The target was a UPF0033 domain-containing protein from Hyphomicrobiales: MENHRQLISDQENTPVYDLRGLKCPLPVLKTRNRLEKMASGALLWVEATDPLSGIDLPHFCVQEGHSLIAQEREGTLHRFLIRRK

The starting design was a 94-residue minibinder: MSELERILLELRKETDKAKNLEDFAKVADKYGIKLAKQKKNVSDKKFFYDMMFMHDYVRSYTKYYYKQGREEYLPLLKDSMYEFIDIIIDALNQ

Predicted structure:
Amino acid sequence: MENHRQLISDQENTPVYDLRGLKCPLPVLKTRNRLEKMASGALLWVEATDPLSGIDLPHFCVQEGHSLIAQEREGTLHRFLIRRK
Amino acid sequence: MSELERILLELRKETDKAKNLEDFAKVADKYGIKLAKQKKNVSDKKFFYDMMFMHDYVRSYTKYYYKQGREEYLPLLKDSMYEFIDIIIDALNQ
């Protein structure tokens, strides 16, 4: 748990926002609110386990103008690397 | 009990009744309007805006999957609506 999130952060020195266990629409709301507080161009890893996250977080990025730099999936875990617009 | 909470409890009942994505999309549309009309009654405008954002996402994805004929998504979309309702009712009862 903490180890793989630590490894992701250490590897890229990018904060990780843990939204595992939350159901849509909470992950997309919390991602939007967190990104609003960040500087333009800053990076954020988002982790979610809700089945809809694989679709709604990428669509959120397109609609809001953020960049989805990477998307990873491991079982039910989705990880999204988002660059704030 | 506030009018907003009453509307959300009605939405829960109507969500339960929906048998397919078409019906659920109609429910989401109807209650989007009802919730939006509460703007003047909610003093915390950030809370109101977050509420509408969440409802709009569930509504939009319901319509998206309805247009694609993906009826298997109905249970997941209903679960998202229930979670939305629970979040707001819990916040109202703080």
């Amino acid at each position: 748990m903490e180890n793989h999130r630590q490894l992701i952060s250490d590897q890229e020195n990018t904060p990780v926002y843990d939204l595992r266990g939350l159901k849509c629409p909470l992950p997309v709301l919390k991602t939007r609110n967190r990104l609003e507080k960040m500087a333009s161009g800053a990076l954020l890893w988002v982790e979610a386990t809700d089945p809809l996250s694989g679709i709604d977080l990428p669509h959120f990025c397109v609609q809001e103008g953020h960049s989805l730099i990477a998307q990873e999936r491991e079982g039910t875990l989705h990880r999204f690397l988002i660059r704030r617009k | 009990m506030s009018e907003l909470e009453r509307i959300l409890l009605e939405l829960r009942k109507e969500t339960d009744k929906a048998k397919n994505l078409e019906d659920f999309a109609k429910v989401a549309d109807k209650y989007g309007i009802k919730l939006a009309k509460q703007k003047k009654n909610v003093s915390d405008k950030k809370f109101f805006y977050d509420m509408m954002f969440m409802h709009d996402y569930v509504r939009s994805y319901t319509k998206y999957y309805y247009k694609q004929g993906r009826e298997e998504y109905l249970p997941l979309l209903k679960d998202s609506m229930y979670e939305f309702i629970d979040i707001i009712i819990d916040a109202l009862n703080q």

The site centered on a hydrophobic patch formed by target P25, L26, V28 and L29. Target R32, N33 and E36 made a polar rim, and a neighboring surface ran from P51 and L52 into the helix bearing I55, D56, H59 and F60. The binder laid helix 3 across the patch, while helix 4 met the target loops around C24 and L52. All structures and binding outcomes here came from computational prediction, and none was measured.

Each mutant was made from the best design so far, the template. The first carried Y49R in helix 3, and computed binding went up. The tyrosine had rested against target R32, whereas the arginine formed a salt bridge with target E36, despite lying near the like charge of R32. A charged, well-solvated side chain may suit this rim better than an aromatic ring. Y49R was carried forward.

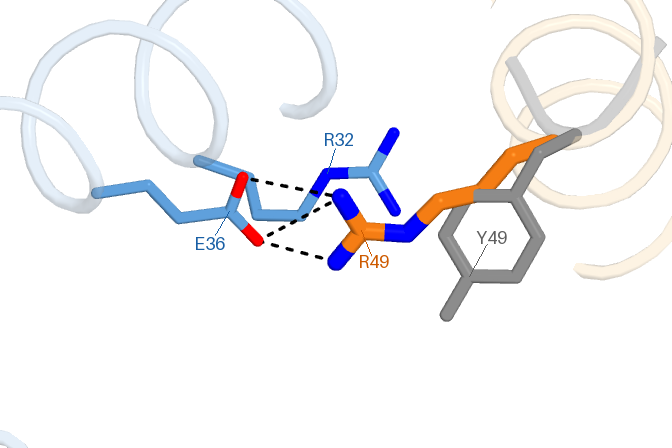
Y49R is shown beside target R32 and E36, with the old side chain gray, the new one orange and the target's residues blue. Only one of the repeated predictions is pictured each time, with dashes for its possible hydrogen bonds; the text follows the consensus of the predictions, so the two can differ.

F53L, one turn along helix 3, was strongly disfavored by the calculation. The phenylalanine had nestled among target V28, L29, R32 and F60, and with leucine the binder could not be placed reliably. Leucine is hydrophobic too, so the size and flat shape of the ring probably mattered. The template kept F53.

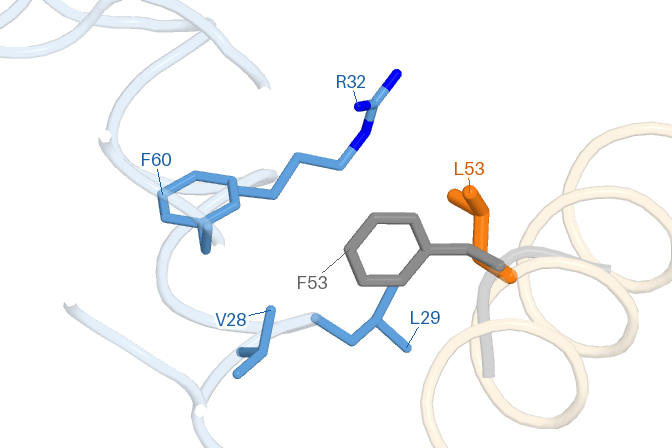
F53L is shown among target V28, L29, R32 and F60.

With M54E and Y64Q together, predicted binding was greatly reduced, and both were dropped. Binder M54 had covered target P25 and L29, while Y64, farther along helix 3, had no consistent partner. The mutant gave no trustworthy arrangement of the complex. Putting a carboxylate on a nonpolar patch seems the likelier cause, although the edits were not separated.

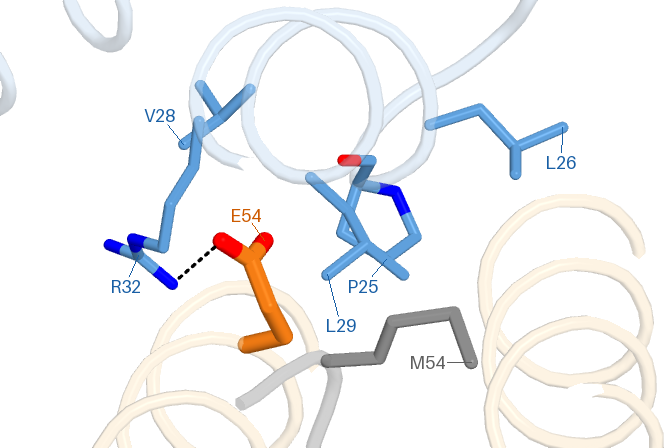
M54E is shown with target P25, L26, V28, L29 and R32.

F53Y was predicted to be very harmful and was not kept. It added only a hydroxyl to the ring that had lain against target V28, L29, R32 and F60, yet the binder's position became uncertain. The pocket may lack the room or the hydrogen-bond partner that a buried hydroxyl needs. Taken with leucine, this suggested a close fit to phenylalanine.

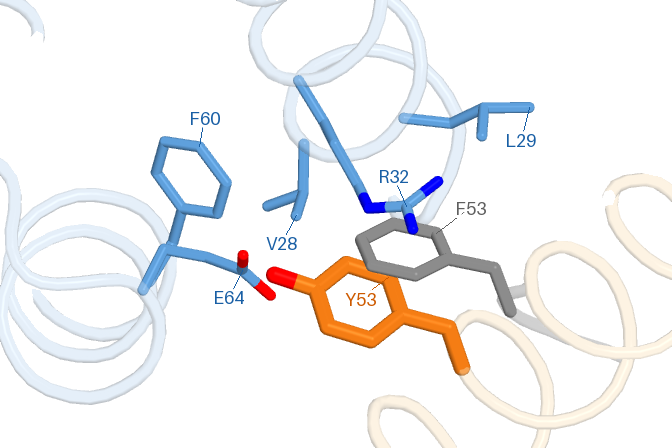
F53Y is shown with target V28, L29, R32, F60 and E64.

The next mutant combined M54I with Y73I, and computed binding went down sharply. In the template, M54 lay over target P25 and L29, and Y73 in helix 4 leaned on target L52. No dependable pose emerged for the mutant. The shorter, β-branched isoleucine might have fitted poorly at either place, and neither edit was retained.

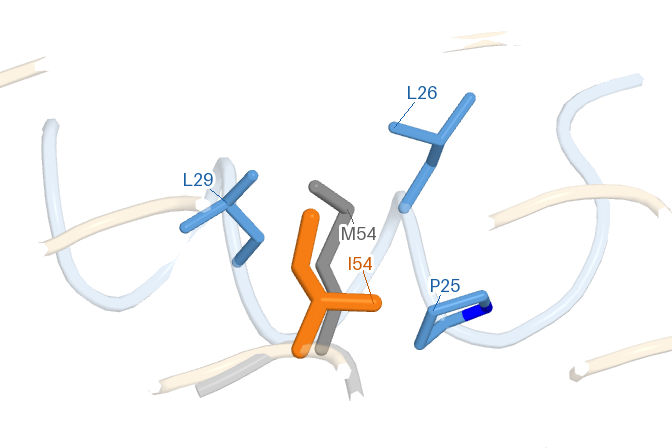
M54I is shown beside target P25, L26 and L29.

Y65L, toward the end of helix 3, was favored by the calculation and joined the template. The tyrosine had only grazed target L52 and I55, and the leucine made no persistent contact with the target, so the contacts did not explain the gain.

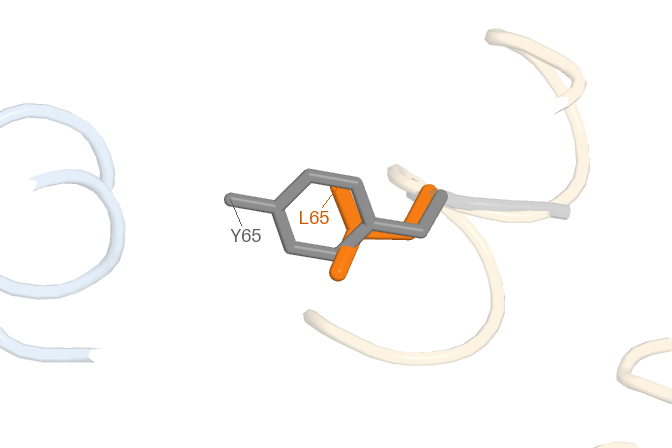
Y65L is shown with the old binder laid onto the new pose and no target residue near enough to draw.

For L76F in helix 4, predicted binding was reduced. Leucine and phenylalanine both sat against target P51 and L52, so the larger side chain found no new partner. The ring may have fitted this loop less comfortably, but the contacts themselves offered no clear cause. L76 stayed.

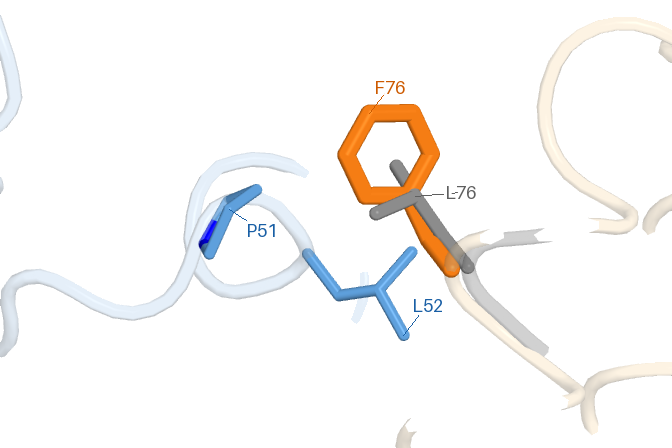
L76F is shown against target P51 and L52.

Y61L and Y64F, made together in helix 3, were predicted to be helpful. Binder Y61 had touched target I55, D56 and H59 and hydrogen-bonded to the D56 backbone. Leucine kept only the packing on D56 and H59, and F64 lay on H59 as the template's tyrosine had. Nearby, binder S60 gained hydrogen bonds to target H59 and Q63, and binder L65 reached target I55. Trimming the tyrosines may have let the helices settle together, though the credit belongs to the pair. Both entered the template.

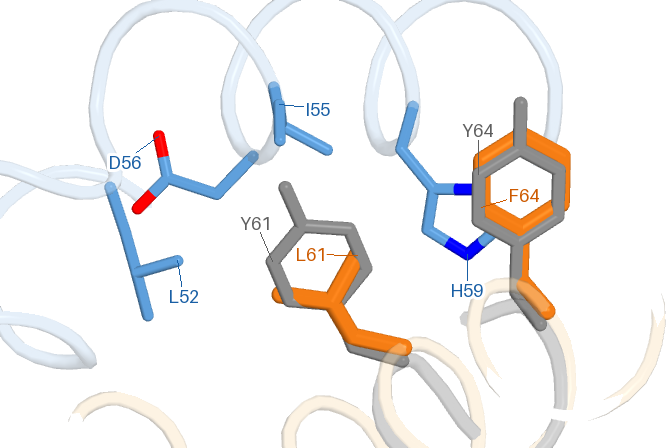
Y61L and Y64F are shown with target L52, I55, D56 and H59.

R49E with E83N left predicted binding essentially unchanged. Binder E49 gave up the bridge to target E36 and only brushed R32, while binder K46 hydrogen-bonded to target N33, close to the like charge of R32. In helix 4, E83 had rested on target K23 and P25, and asparagine instead hydrogen-bonded to the backbone of K23 and C24. Either the salt bridge was dispensable or the new bonds made up for it. The template stood.

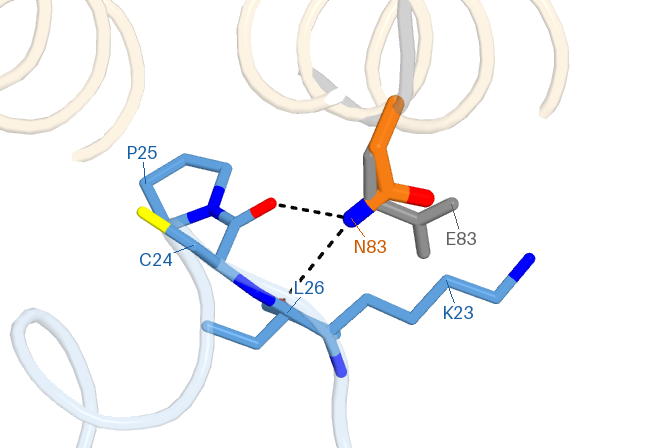
E83N is shown beside target K23, C24, P25 and L26.

When D50F was paired with F53M, computed binding fell steeply. Binder D50 had lain on target L29 and formed a salt bridge with R32, whereas phenylalanine merely skimmed L29. Methionine at binder 53 kept target L29 and R32 but lost V28 and F60, and the bridge from binder R49 to target E36 also disappeared. Lost charge pairing and a less completely filled pocket could both have contributed, and the pair was discarded.

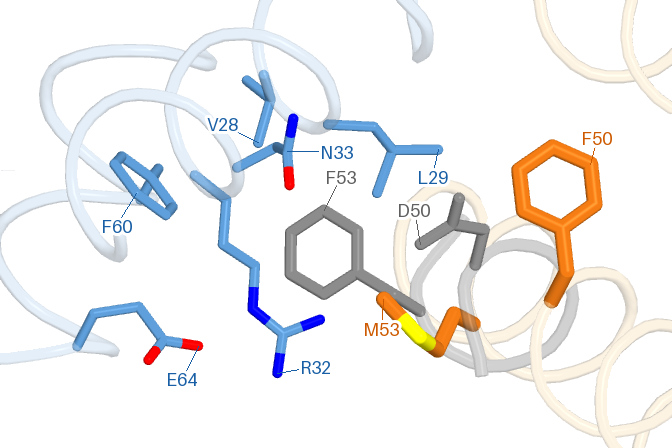
F53M and D50F are shown with target V28, L29, R32, N33 and F60.

M54Q plus L65T was heavily disfavored by the calculation and was set aside. Glutamine did not maintain the methionine's hold on target P25 and L29, while threonine still met target I55 as leucine had. Binder D50 came away from target L29 and binder R49 from E36, as binder L61 and L77 picked up target L52. This looked like a binder shifting away from the rim, perhaps because an amide replaced a nonpolar side chain at the center.

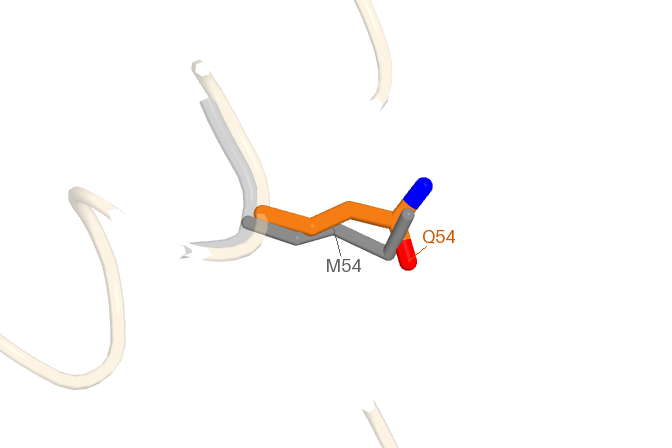
M54Q is shown with the old binder superposed on the new pose and no target residue within drawing distance.

R49Y and S80I together greatly reduced predicted binding, so the template was unchanged. The restored tyrosine lay along target R32 and E36, with a hydrogen bond to E36 replacing the salt bridge. In helix 4, S80 had touched target C24, and isoleucine extended to P25 and L52 as well. However, binder V58, L61 and L65 lost contact with target P25, D56 and I55, respectively. Extra bulk at 80 may have propped helix 3 away, while the other edit undid an earlier gain.

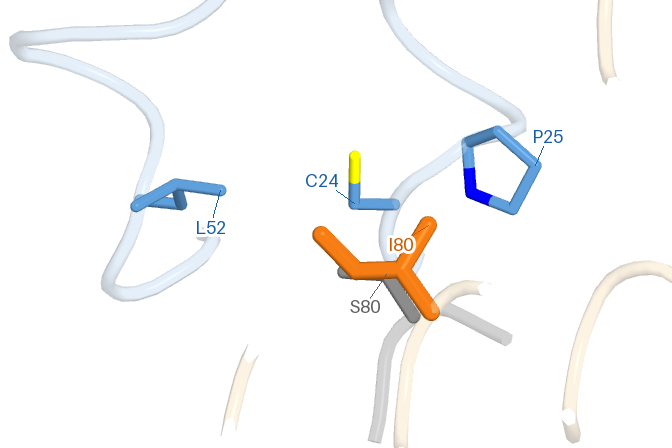
S80I is shown against target C24, P25 and L52.

The combination of R49D and L61V was predicted to be harmless, with no clear benefit, and was not adopted. Aspartate lost the bridge to target E36 and hardly reached R32, and binder K46 again bonded to target N33. Valine held target H59 but lost the leucine's contact with D56, while binder S80 exchanged packing on target C24 for a hydrogen bond to its backbone. Both acids had now been tolerated at 49 in paired edits, which argued against a strict need for positive charge.

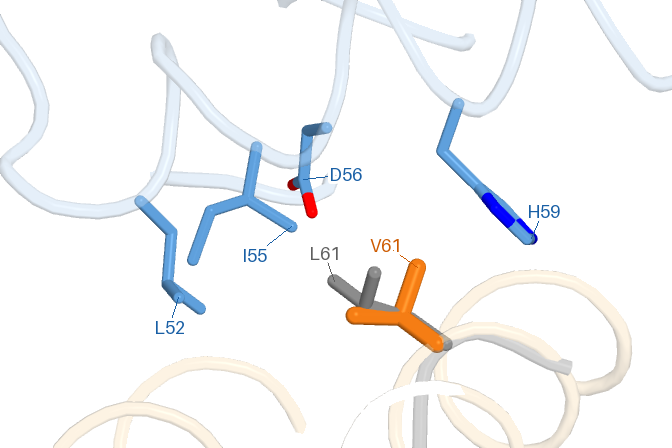
L61V is shown with target L52, I55, D56 and H59.

After S60N in helix 3, computed binding stayed about level. The serine's hydrogen bonds to target H59 and Q63 were lost, asparagine found no lasting partner, and binder L65 slipped off target I55. Those bonds probably added little, as often happens where water can take their place. The template kept serine.

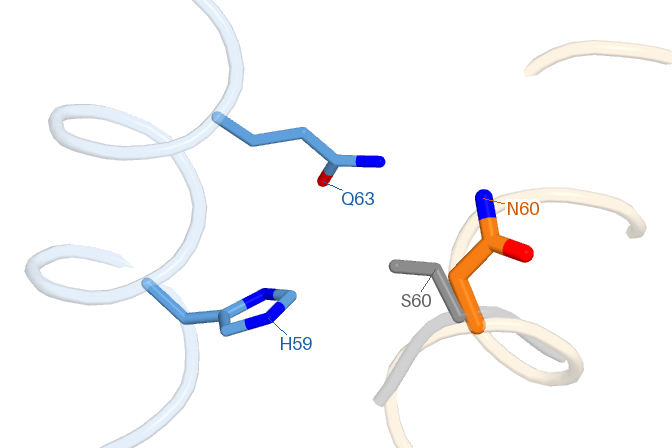
S60N is shown near target H59 and Q63.

M54F with S80V was predicted to be severely harmful, and neither was kept. The ring at binder 54 touched target P25 and L26, where methionine had touched P25 and L29. Valine, like serine, sat on target C24. Binder V58 lost target P25, and binder Y57 lost both target H59 and its hydrogen bond to the D56 backbone. Either the rigid ring or the branched valine could have unseated helix 3.

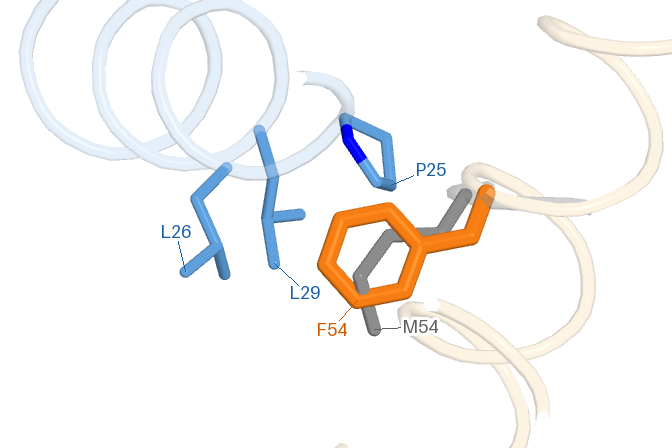
M54F is shown over target P25, L26 and L29.

Y57H and S60T came as a pair in helix 3, and predicted binding was improved. Binder Y57 had spanned target V28, D56, H59 and F60 and bonded to the D56 backbone, whereas histidine simply packed against V28 and D56. Threonine kept the serine's hydrogen bond to target H59 but not the one to Q63, and the backbone of binder L61 gained a bond to H59. The pair may have accommodated H59 better, even with less packing. Both edits were carried forward.

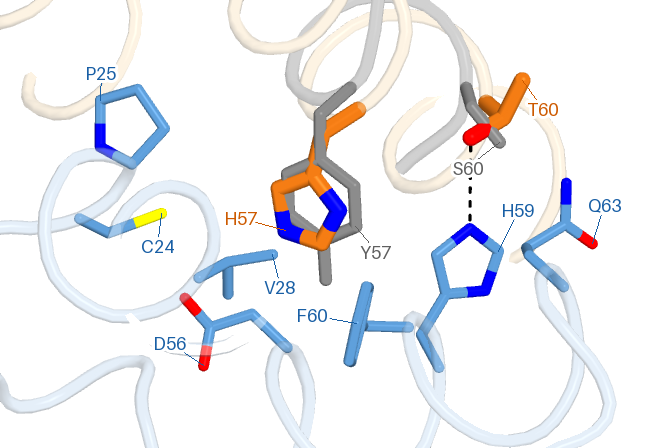
Y57H and S60T are shown with target V28, D56, H59, F60 and Q63.

F64H made no appreciable difference to computed binding. Histidine lay against target H59 as phenylalanine had, and binder H57 picked up target F60. This position apparently accepted a polar ring about as readily as a nonpolar one. F64 remained in the template.

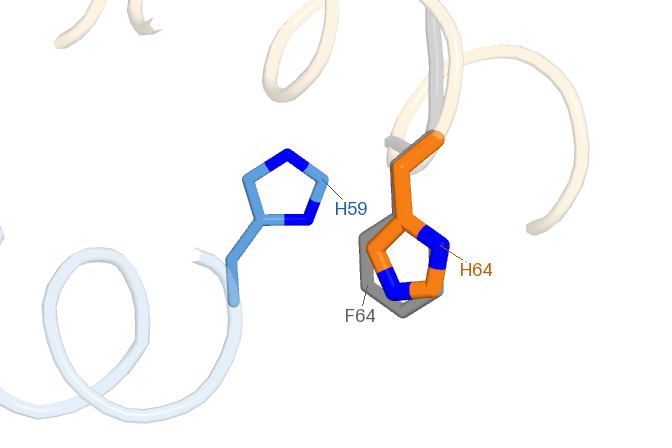
F64H is shown next to target H59.

With F53Q and H57K, computed binding dropped far below that of the template, which was retained. Glutamine hydrogen-bonded to target R32 but gave up the ring's packing on V28, L29, R32 and F60. Lysine lay on target P25 and V28, where histidine had met V28 and D56, and binder T60 and L61 lost their bonds to target H59. Vacating the pocket at 53 was a plausible cause, though a charge beside the nonpolar patch may have added to it.

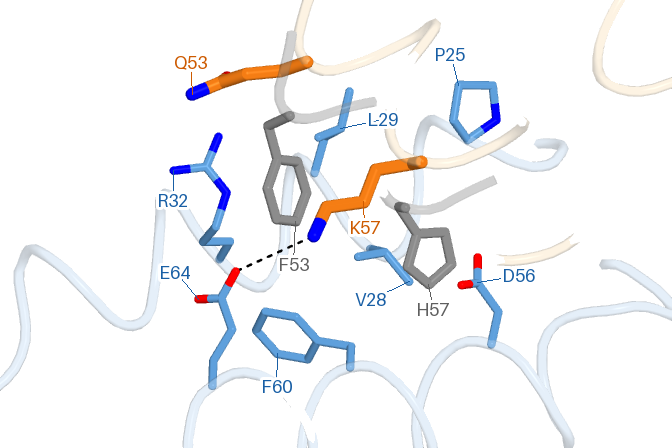
H57K and F53Q are shown with target P25, V28, L29, R32, D56 and F60.

D50K together with L61S was strongly disfavored by the calculation and was not taken up. Lysine made only glancing contact with target L29 and R32, replacing the aspartate's packing and salt bridge with a charge that would be expected to repel R32. Serine hydrogen-bonded to target D56 but lost the leucine's packing on D56 and H59, along with the backbone bond to H59. A new bond from binder H57 to target D56 evidently did not compensate.

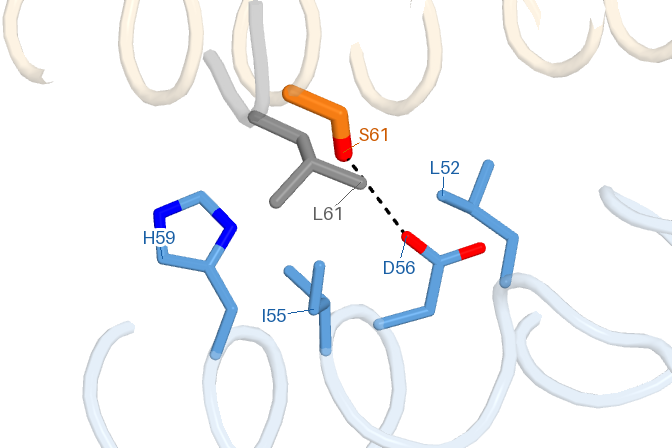
L61S is shown with target L52, I55, D56 and H59.

The best design overall carried Y49R, Y57H, S60T, Y61L, Y64F and Y65L. Its predicted binding was greatly improved over the start, and its interface was modelled with confidence.

Its sequence was: MSELERILLELRKETDKAKNLEDFAKVADKYGIKLAKQKKNVSDKKFFRDMMFMHDHVRTLTKFLYKQGREEYLPLLKDSMYEFIDIIIDALNQ

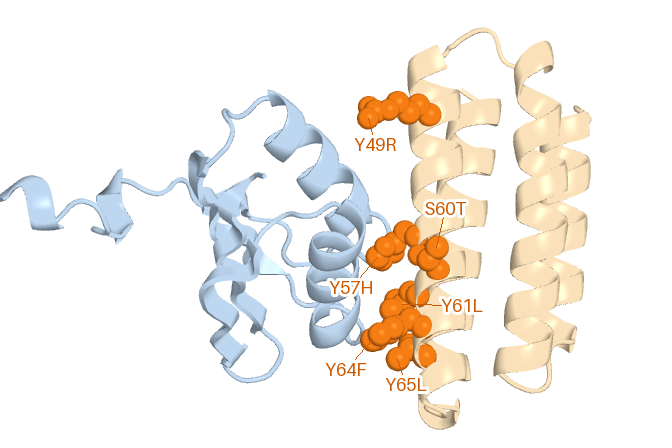
The whole final complex is shown with the target pale blue, the binder pale orange and the side chains that differ from the start as orange spheres.

Against this target, the predictions favored a closely fitted nonpolar center. The clearest preference was for phenylalanine at binder 53, among target V28, L29, R32 and F60, where even leucine or tyrosine was very costly. Methionine at binder 54, over target P25 and L29, and aspartate at binder 50, paired with target R32, also appeared to carry the interface. Every mutant that replaced them fared far worse, although each included a second edit.

Around that center, the predictions favored less bulk facing target I55, D56 and H59: binder H57 together with T60, L61 together with F64, and leucine at 65. Histidine served about as well at binder 64. At binder 49, arginine was preferred to tyrosine, and acids were tolerated in paired edits. On helix 4, the favored designs kept leucine at 76 against target P51 and L52, and a small serine at 80 against target C24, with binder Y73, F84 and I87 providing further packing.

The calculations argued against changing the ring at binder 53 or adding one at 76. Less directly, they also argued against polar, branched or aromatic replacements at 54, removal of the acid at 50, and β-branched bulk at 80.